# A nanobody against a Hyphomicrobiales ornithine aminotransferase

Target, ornithine aminotransferase (possibly a single domain of it): MKSDEDVRNDVESELRWDPSLDATDIVVTVNHGAVTLAGFVKSFTEKWEAEDVAKRVAGVFGVANDLDVRLPSISQRPDPEIARDAVTVLHYESPDLGDVKVVVKDGILRLEGIVASYHQRRDVARAVRRVRGIKGLVNTIMVRSPVAPDEIHQSIAEALKRSALLDAAGIIVKAKGNEVVLEGRVRSWAERTEAEEAAWRAPGVLKVDNRITIAS

Starting nanobody: DVQLVESGGGLVQAGGSLRLSCAASGFTFSNYAMYWGRQAPGKGREWVSGISSSGEITAYASSVKGRFTISRDNAKNTLYLQMNNLKPEDTALYYCVKEEYSGSSQYIDPANLKYWGQGTQVTVSS

The site combined target strands around Ala64 and Leu137 with helices carrying Lys47, Trp48, Arg121, Arg192 and Glu196. The binder's CDR3 loop supplied most of the contacts, pairing its backbone with target Leu137 and Asn139 and forming salt bridges to both arginines. CDR2 lay against target Ile108 and Arg110.

All structures and binding effects described here were predicted, and none was measured. Numbering runs sequentially along each chain and follows no antibody scheme. Mutations always refer to the binder, and each candidate was made from, and compared with, the best design so far.

## CDR3 beside target Lys47 and Ala64

The first candidate combined S105Q and Q106L, and computed binding fell sharply. Binder Ser105 had hydrogen-bonded to target Lys47, while binder Gln106 had bonded to the backbone of target Val69 and Leu137. The candidate could not be placed reliably, so its contacts were unknown. Lengthening one side chain while making its neighbour nonpolar may have unsettled the loop.

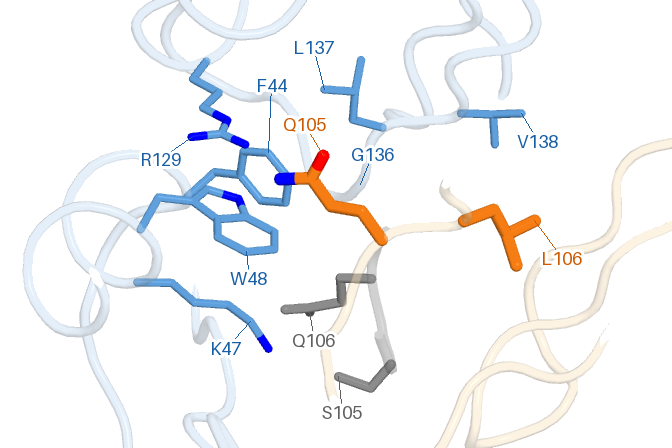
S105Q and Q106L laid onto the earlier design's pose near target Lys47, Trp48 and Leu137, with old side chains gray, new ones orange and target residues blue. These views use one predicted model apiece and draw its polar contacts as dashes; a bond that most other predictions lack is treated as absent in the text.

E100D with S102M was expected to enhance affinity. The shorter binder Asp100 kept the salt bridge to target Arg192 and remained near the like-charged target Glu196. Binder Ser102 had touched only target Ala64, whereas methionine also reached Ala34, Gly62 and Val63. A flexible hydrophobic side chain plausibly suited this patch of small residues, although the mutations were not tested separately. Binder Tyr101 and Ser104 also gained hydrogen bonds, to target Glu196 and Lys47 respectively. Both mutations were carried forward.

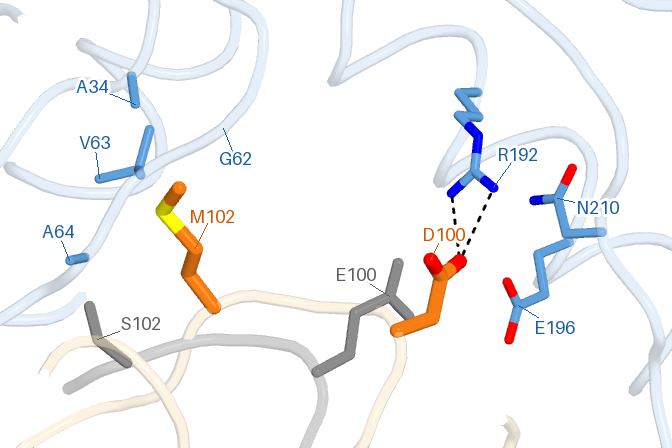
E100D and S102M, shown with target Arg192, Glu196, Ala34 and Gly62 to Ala64.

With S104N, computed binding went up. The binder's serine had hydrogen-bonded to target Lys47 and the backbone of target Asn65. Asparagine bonded to target Lys47 and Glu51 and rested against Lys47, Trp48 and Asn65. An amide can both donate and accept hydrogen bonds, which probably suited a spot between opposite charges. This became the best design so far.

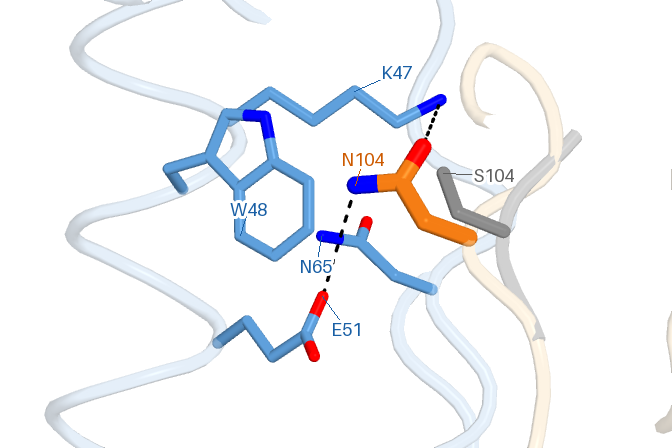
S104N among target Lys47, Trp48, Glu51 and Asn65.

S105Y was expected to reduce affinity greatly and was discarded. Binder Ser105 had been hydrogen-bonding to target Lys47 and the backbone of target Asn65, and no dependable binding arrangement emerged with tyrosine. Its long aromatic side chain may have been too large for a position so close to the target's main chain.

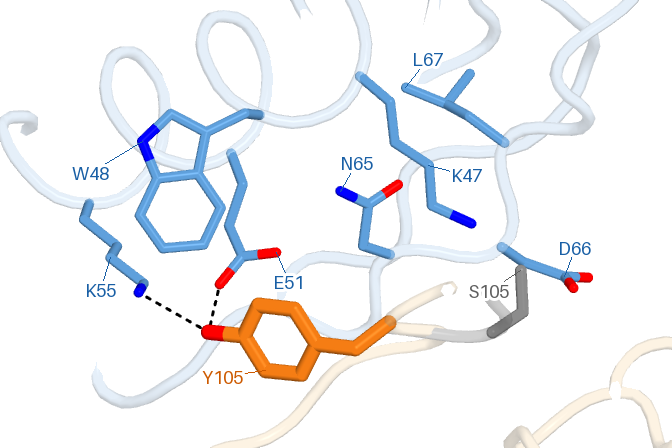
S105Y with target Lys47, Trp48 and Asn65 to Leu67.

## The end of CDR3 and the target's strand surface

The next candidate carried A111D and N112V, and computed binding dropped steeply. Binder Ala111 had rested on target Tyr118. Binder Asn112 had lain against target Trp200 and hydrogen-bonded to target Glu196 and the backbone of Val208. The new complex was too uncertain to interpret, but a charge beside an aromatic ring and the loss of side-chain hydrogen bonding were both plausible costs.

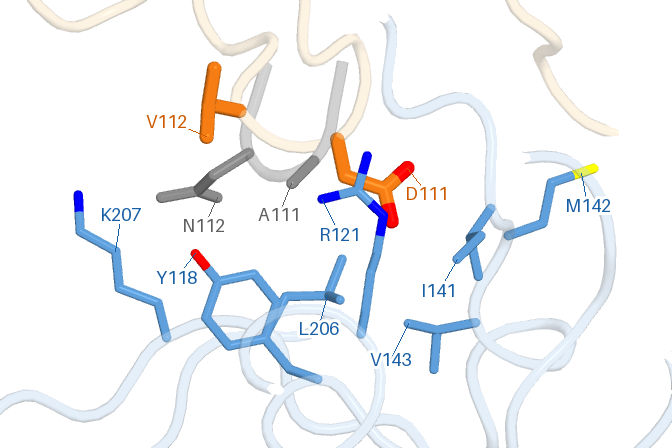
A111D and N112V with target Tyr118, Arg121 and Lys207.

In CDR2, I57T lowered computed binding. The binder's isoleucine had made nonpolar contact with target Ile108, but threonine only grazed target Ile108, Arg110 and Val138. The smaller, more polar residue probably covered this hydrophobic surface less well, and isoleucine stayed.

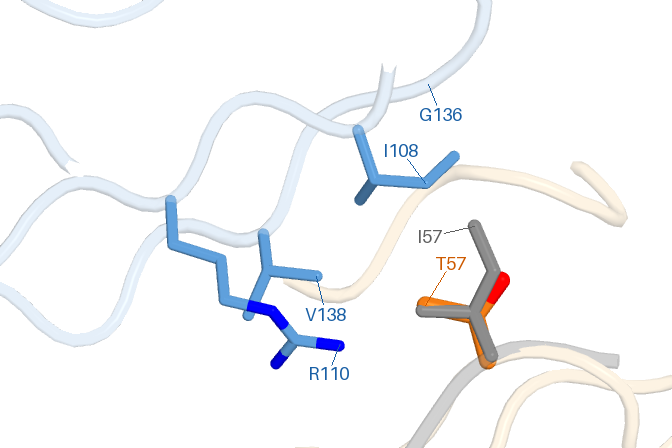
I57T beside target Ile108, Arg110 and Val138.

Q106W was expected to reduce affinity by a wide margin. Like the binder's glutamine, tryptophan lay against target Lys47 and paired its backbone with target Leu137, and it added contact with target Gly136. Elsewhere, binder Lys65 lost its salt bridge to target Glu112, and binder Tyr101 lost hydrogen bonds to target Arg192 and Asn210. The bulky ring may have shifted the whole binder, so extra local contact was a poor guide.

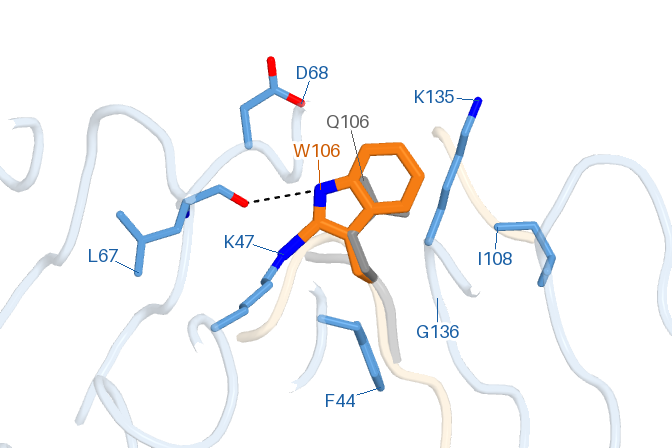
Q106W among target Phe44, Lys47, Lys135 and Gly136.

After P110E, computed binding went down heavily. Binder Pro110 had only brushed target Arg121 and Asn139. Glutamate, which has the backbone NH that proline lacks, made a main-chain hydrogen bond with target Asn139 and touched Thr140. However, the same bonds from binder Lys65 and Tyr101 disappeared as with Q106W. Proline's rigid ring may have mattered mainly for holding the loop's shape.

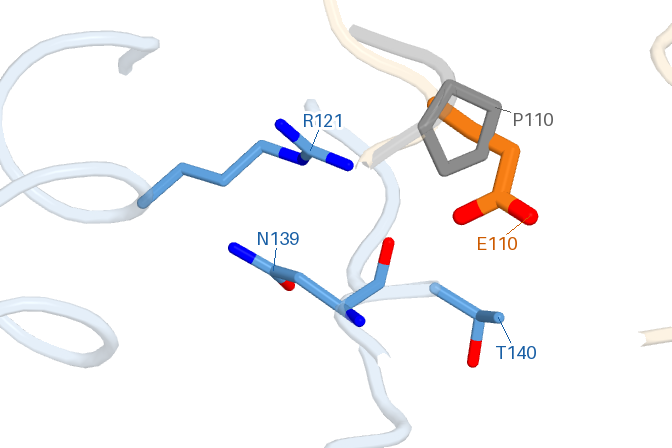
P110E next to target Arg121, Asn139 and Thr140.

## CDR3 near target Arg192 and Trp48

D100L together with Y107K was expected to reduce affinity severely. Binder Asp100 had supplied the salt bridge to target Arg192, and binder Tyr107 had rested against target Trp48 and Leu137. The prediction did not settle on a trustworthy complex. Leucine cannot form a salt bridge, and lysine put a charge where an aromatic ring had been, so either could have been responsible.

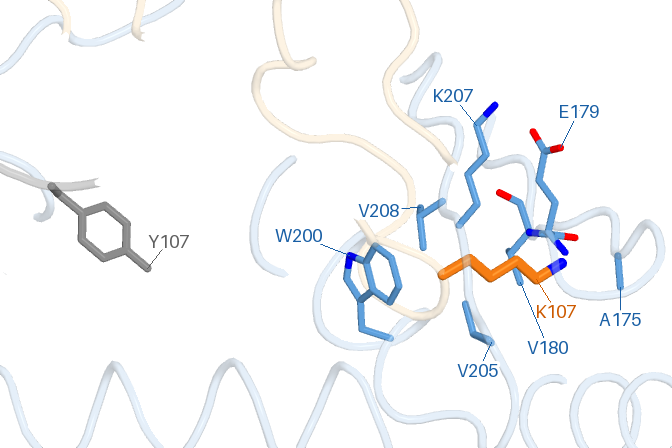
Y107K laid onto the earlier design's pose, with target Trp200, Val205 and Lys207.

Pairing N104S with Q106E sent computed binding far down. Binder Asn104 and Gln106 had both contacted target Lys47, and how their replacements sat remained uncertain. The reversion presumably gave up the bond to target Glu51, but earlier designs had been modelled in place with serine there. Suspicion therefore fell more on the glutamate, even though a negative charge near a lysine might have looked attractive.

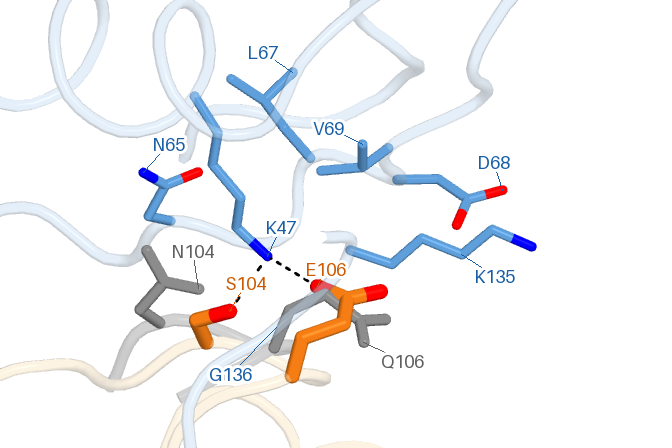
N104S and Q106E with target Lys47, Asn65, Asp68 and Lys135.

For S105H with Y107F, the expected effect was reduced affinity. Binder His105 kept the hydrogen bonds to target Lys47 and Asn65 and added contact with target Asp66 and Leu67. Binder Phe107 still met target Trp48 and Leu137, and binder Gln106 gained a bond to target Lys47. These contacts did not explain the decline, though they showed that a ring smaller than tyrosine's side chain could be accommodated at position 105. Neither mutation was kept.

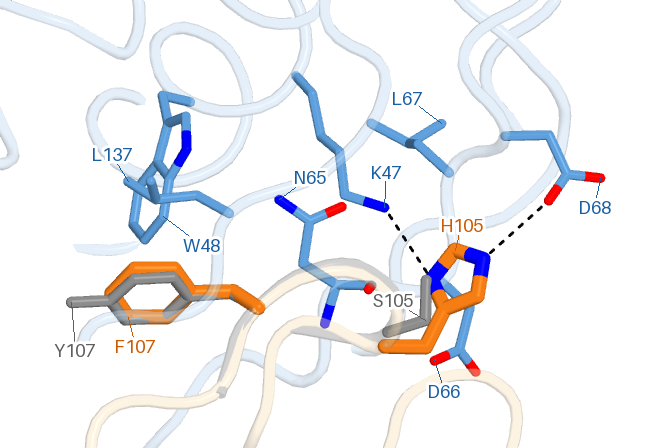
S105H and Y107F with target Lys47, Trp48, Asn65 to Leu67 and Leu137.

Y101N and G103V brought a large fall in computed binding. Binder Tyr101 had touched target Trp189 and hydrogen-bonded to Arg192, Glu196 and Asn210, whereas asparagine held no lasting contact. Binder Gly103 had paired its backbone with target Asn65, but valine only skimmed that strand. Binder Met102 also lost target Ala34, and binder Asn31 lost target Ala64. A branched side chain may have pushed the loop off the strand, though the pair left the cause open.

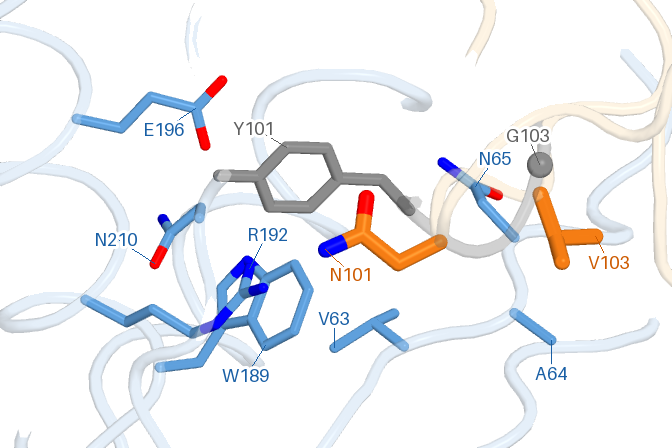
Y101N and G103V with target Val63 to Asn65, Trp189, Arg192 and Glu196.

When I57T was combined with Y107Q, computed binding went down markedly. Binder Thr57 again made only marginal contact. Binder Gln107 still touched target Trp48 and Leu137, but binder Asn104 lost Trp48, binder Tyr101 lost its bond to target Arg192, and binder Lys65 came near the like-charged target Arg110. Since I57T alone had cost less, glutamine was probably a poor substitute for the aromatic ring.

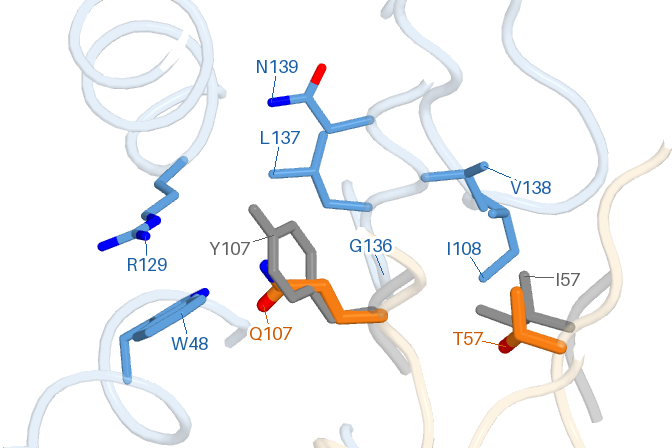
I57T and Y107Q with target Trp48, Ile108, Leu137 and Val138.

## CDR2 and the CDR3 loop

A59S was expected to reduce affinity. At this CDR2 position, alanine and serine alike sat at the fringe of target Arg110, Val138 and Thr140. The added hydroxyl gained no hydrogen bond to the target, and binder Lys65 lost its salt bridge to target Glu112. The local contacts offered little explanation, and alanine was retained.

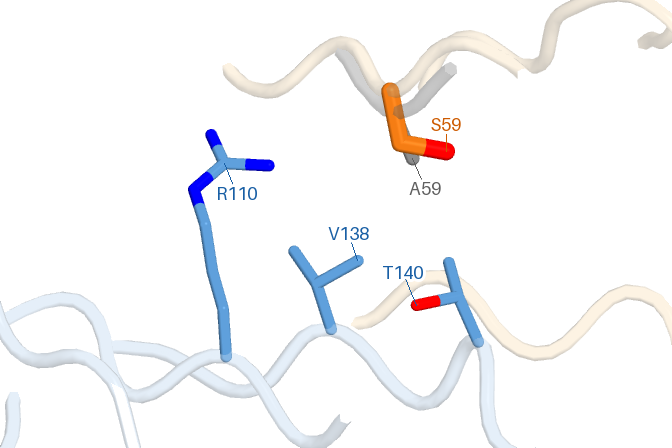
A59S near target Arg110, Val138 and Thr140.

I57L with Y101S raised computed binding. Binder Leu57 kept isoleucine's contact with target Ile108 and extended it to Val138, which fitted the hydrophobic preference suggested by I57T. Binder Ser101 gave up the tyrosine's hydrogen bonds and only just reached target Trp189. Neither mutation could be credited alone, but those bonds were evidently dispensable here, making G103V the likelier problem in the earlier pair with Y101N. This candidate became the best design so far.

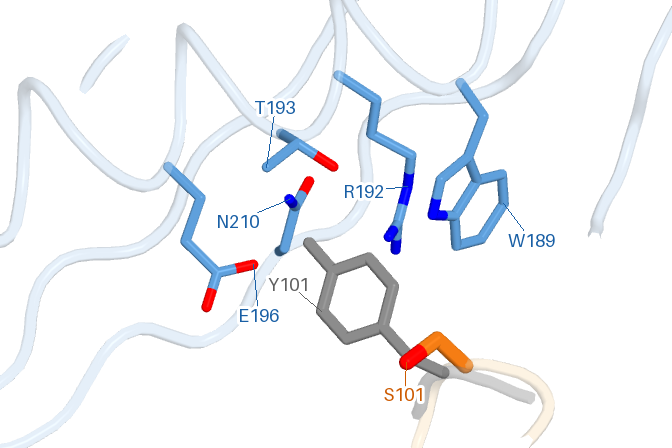
Y101S with target Trp189, Arg192, Glu196 and Asn210.

N104I and Q106Y were expected to reduce affinity substantially. Binder Asn104 had hydrogen-bonded to target Glu51, and binder Gln106 had lain between target Lys47 and Leu137. No reliable placement was found for the candidate. Isoleucine could not replace the amide's hydrogen bond, and tyrosine may have crowded position 106 as tryptophan seemed to.

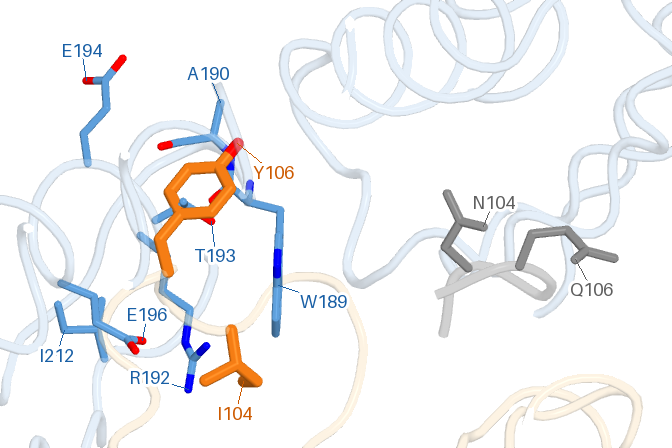
N104I and Q106Y laid onto the earlier design's pose, with target Trp189, Arg192 and Glu196.

## The interface as a whole

The best design overall carried I57L, E100D, Y101S, S102M and S104N. Its computed binding was far above that of the start, and its interface was predicted with confidence.

Final nanobody: DVQLVESGGGLVQAGGSLRLSCAASGFTFSNYAMYWGRQAPGKGREWVSGISSSGELTAYASSVKGRFTISRDNAKNTLYLQMNNLKPEDTALYYCVKEDSMGNSQYIDPANLKYWGQGTQVTVSS

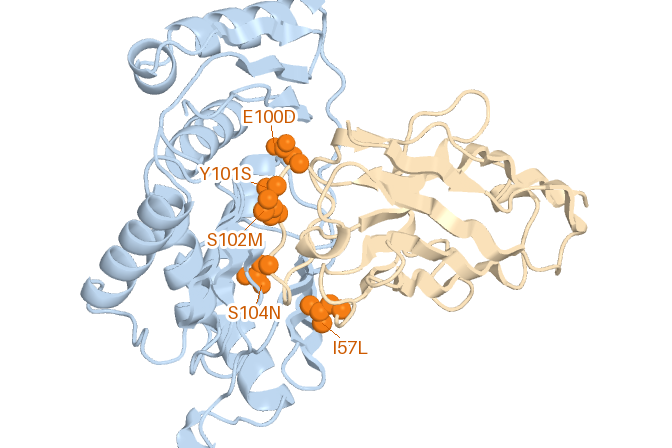
The final complex, with the target pale blue, the binder pale orange and the side chains that differ from the start as orange spheres.

The predictions favored a CDR3 whose backbone paired with the target's strands, through binder Gly103 and Ser105 to target Asn65, and through binder Gln106 and Ile108 to target Leu137 and Asn139. Around target Lys47, they favored neutral polar side chains: binder Asn104, which also reached target Glu51, a small Ser105, and Gln106. Every candidate that replaced Gly103, Ser105 or Gln106 lost computed binding, although most carried a second mutation.

Nonpolar surfaces were best matched by binder Leu57 over target Ile108 and Val138, binder Met102 over the target Ala64 patch, and binder Tyr107 against target Trp48 and Leu137. The favored design also kept binder Asp100 and Asp109 opposite target Arg192 and Arg121, along with binder Pro110, Ala111 and Asn112. Binder position 101 tolerated a small serine, at least alongside Leu57.

The predictions argued against large aromatics at binder positions 105 and 106, small polar replacements at 57 and 59, loss of the ring at 107, and replacement of Pro110. Above all, they favored keeping the loop's fit to the target, since added contacts at one position often failed to raise computed binding.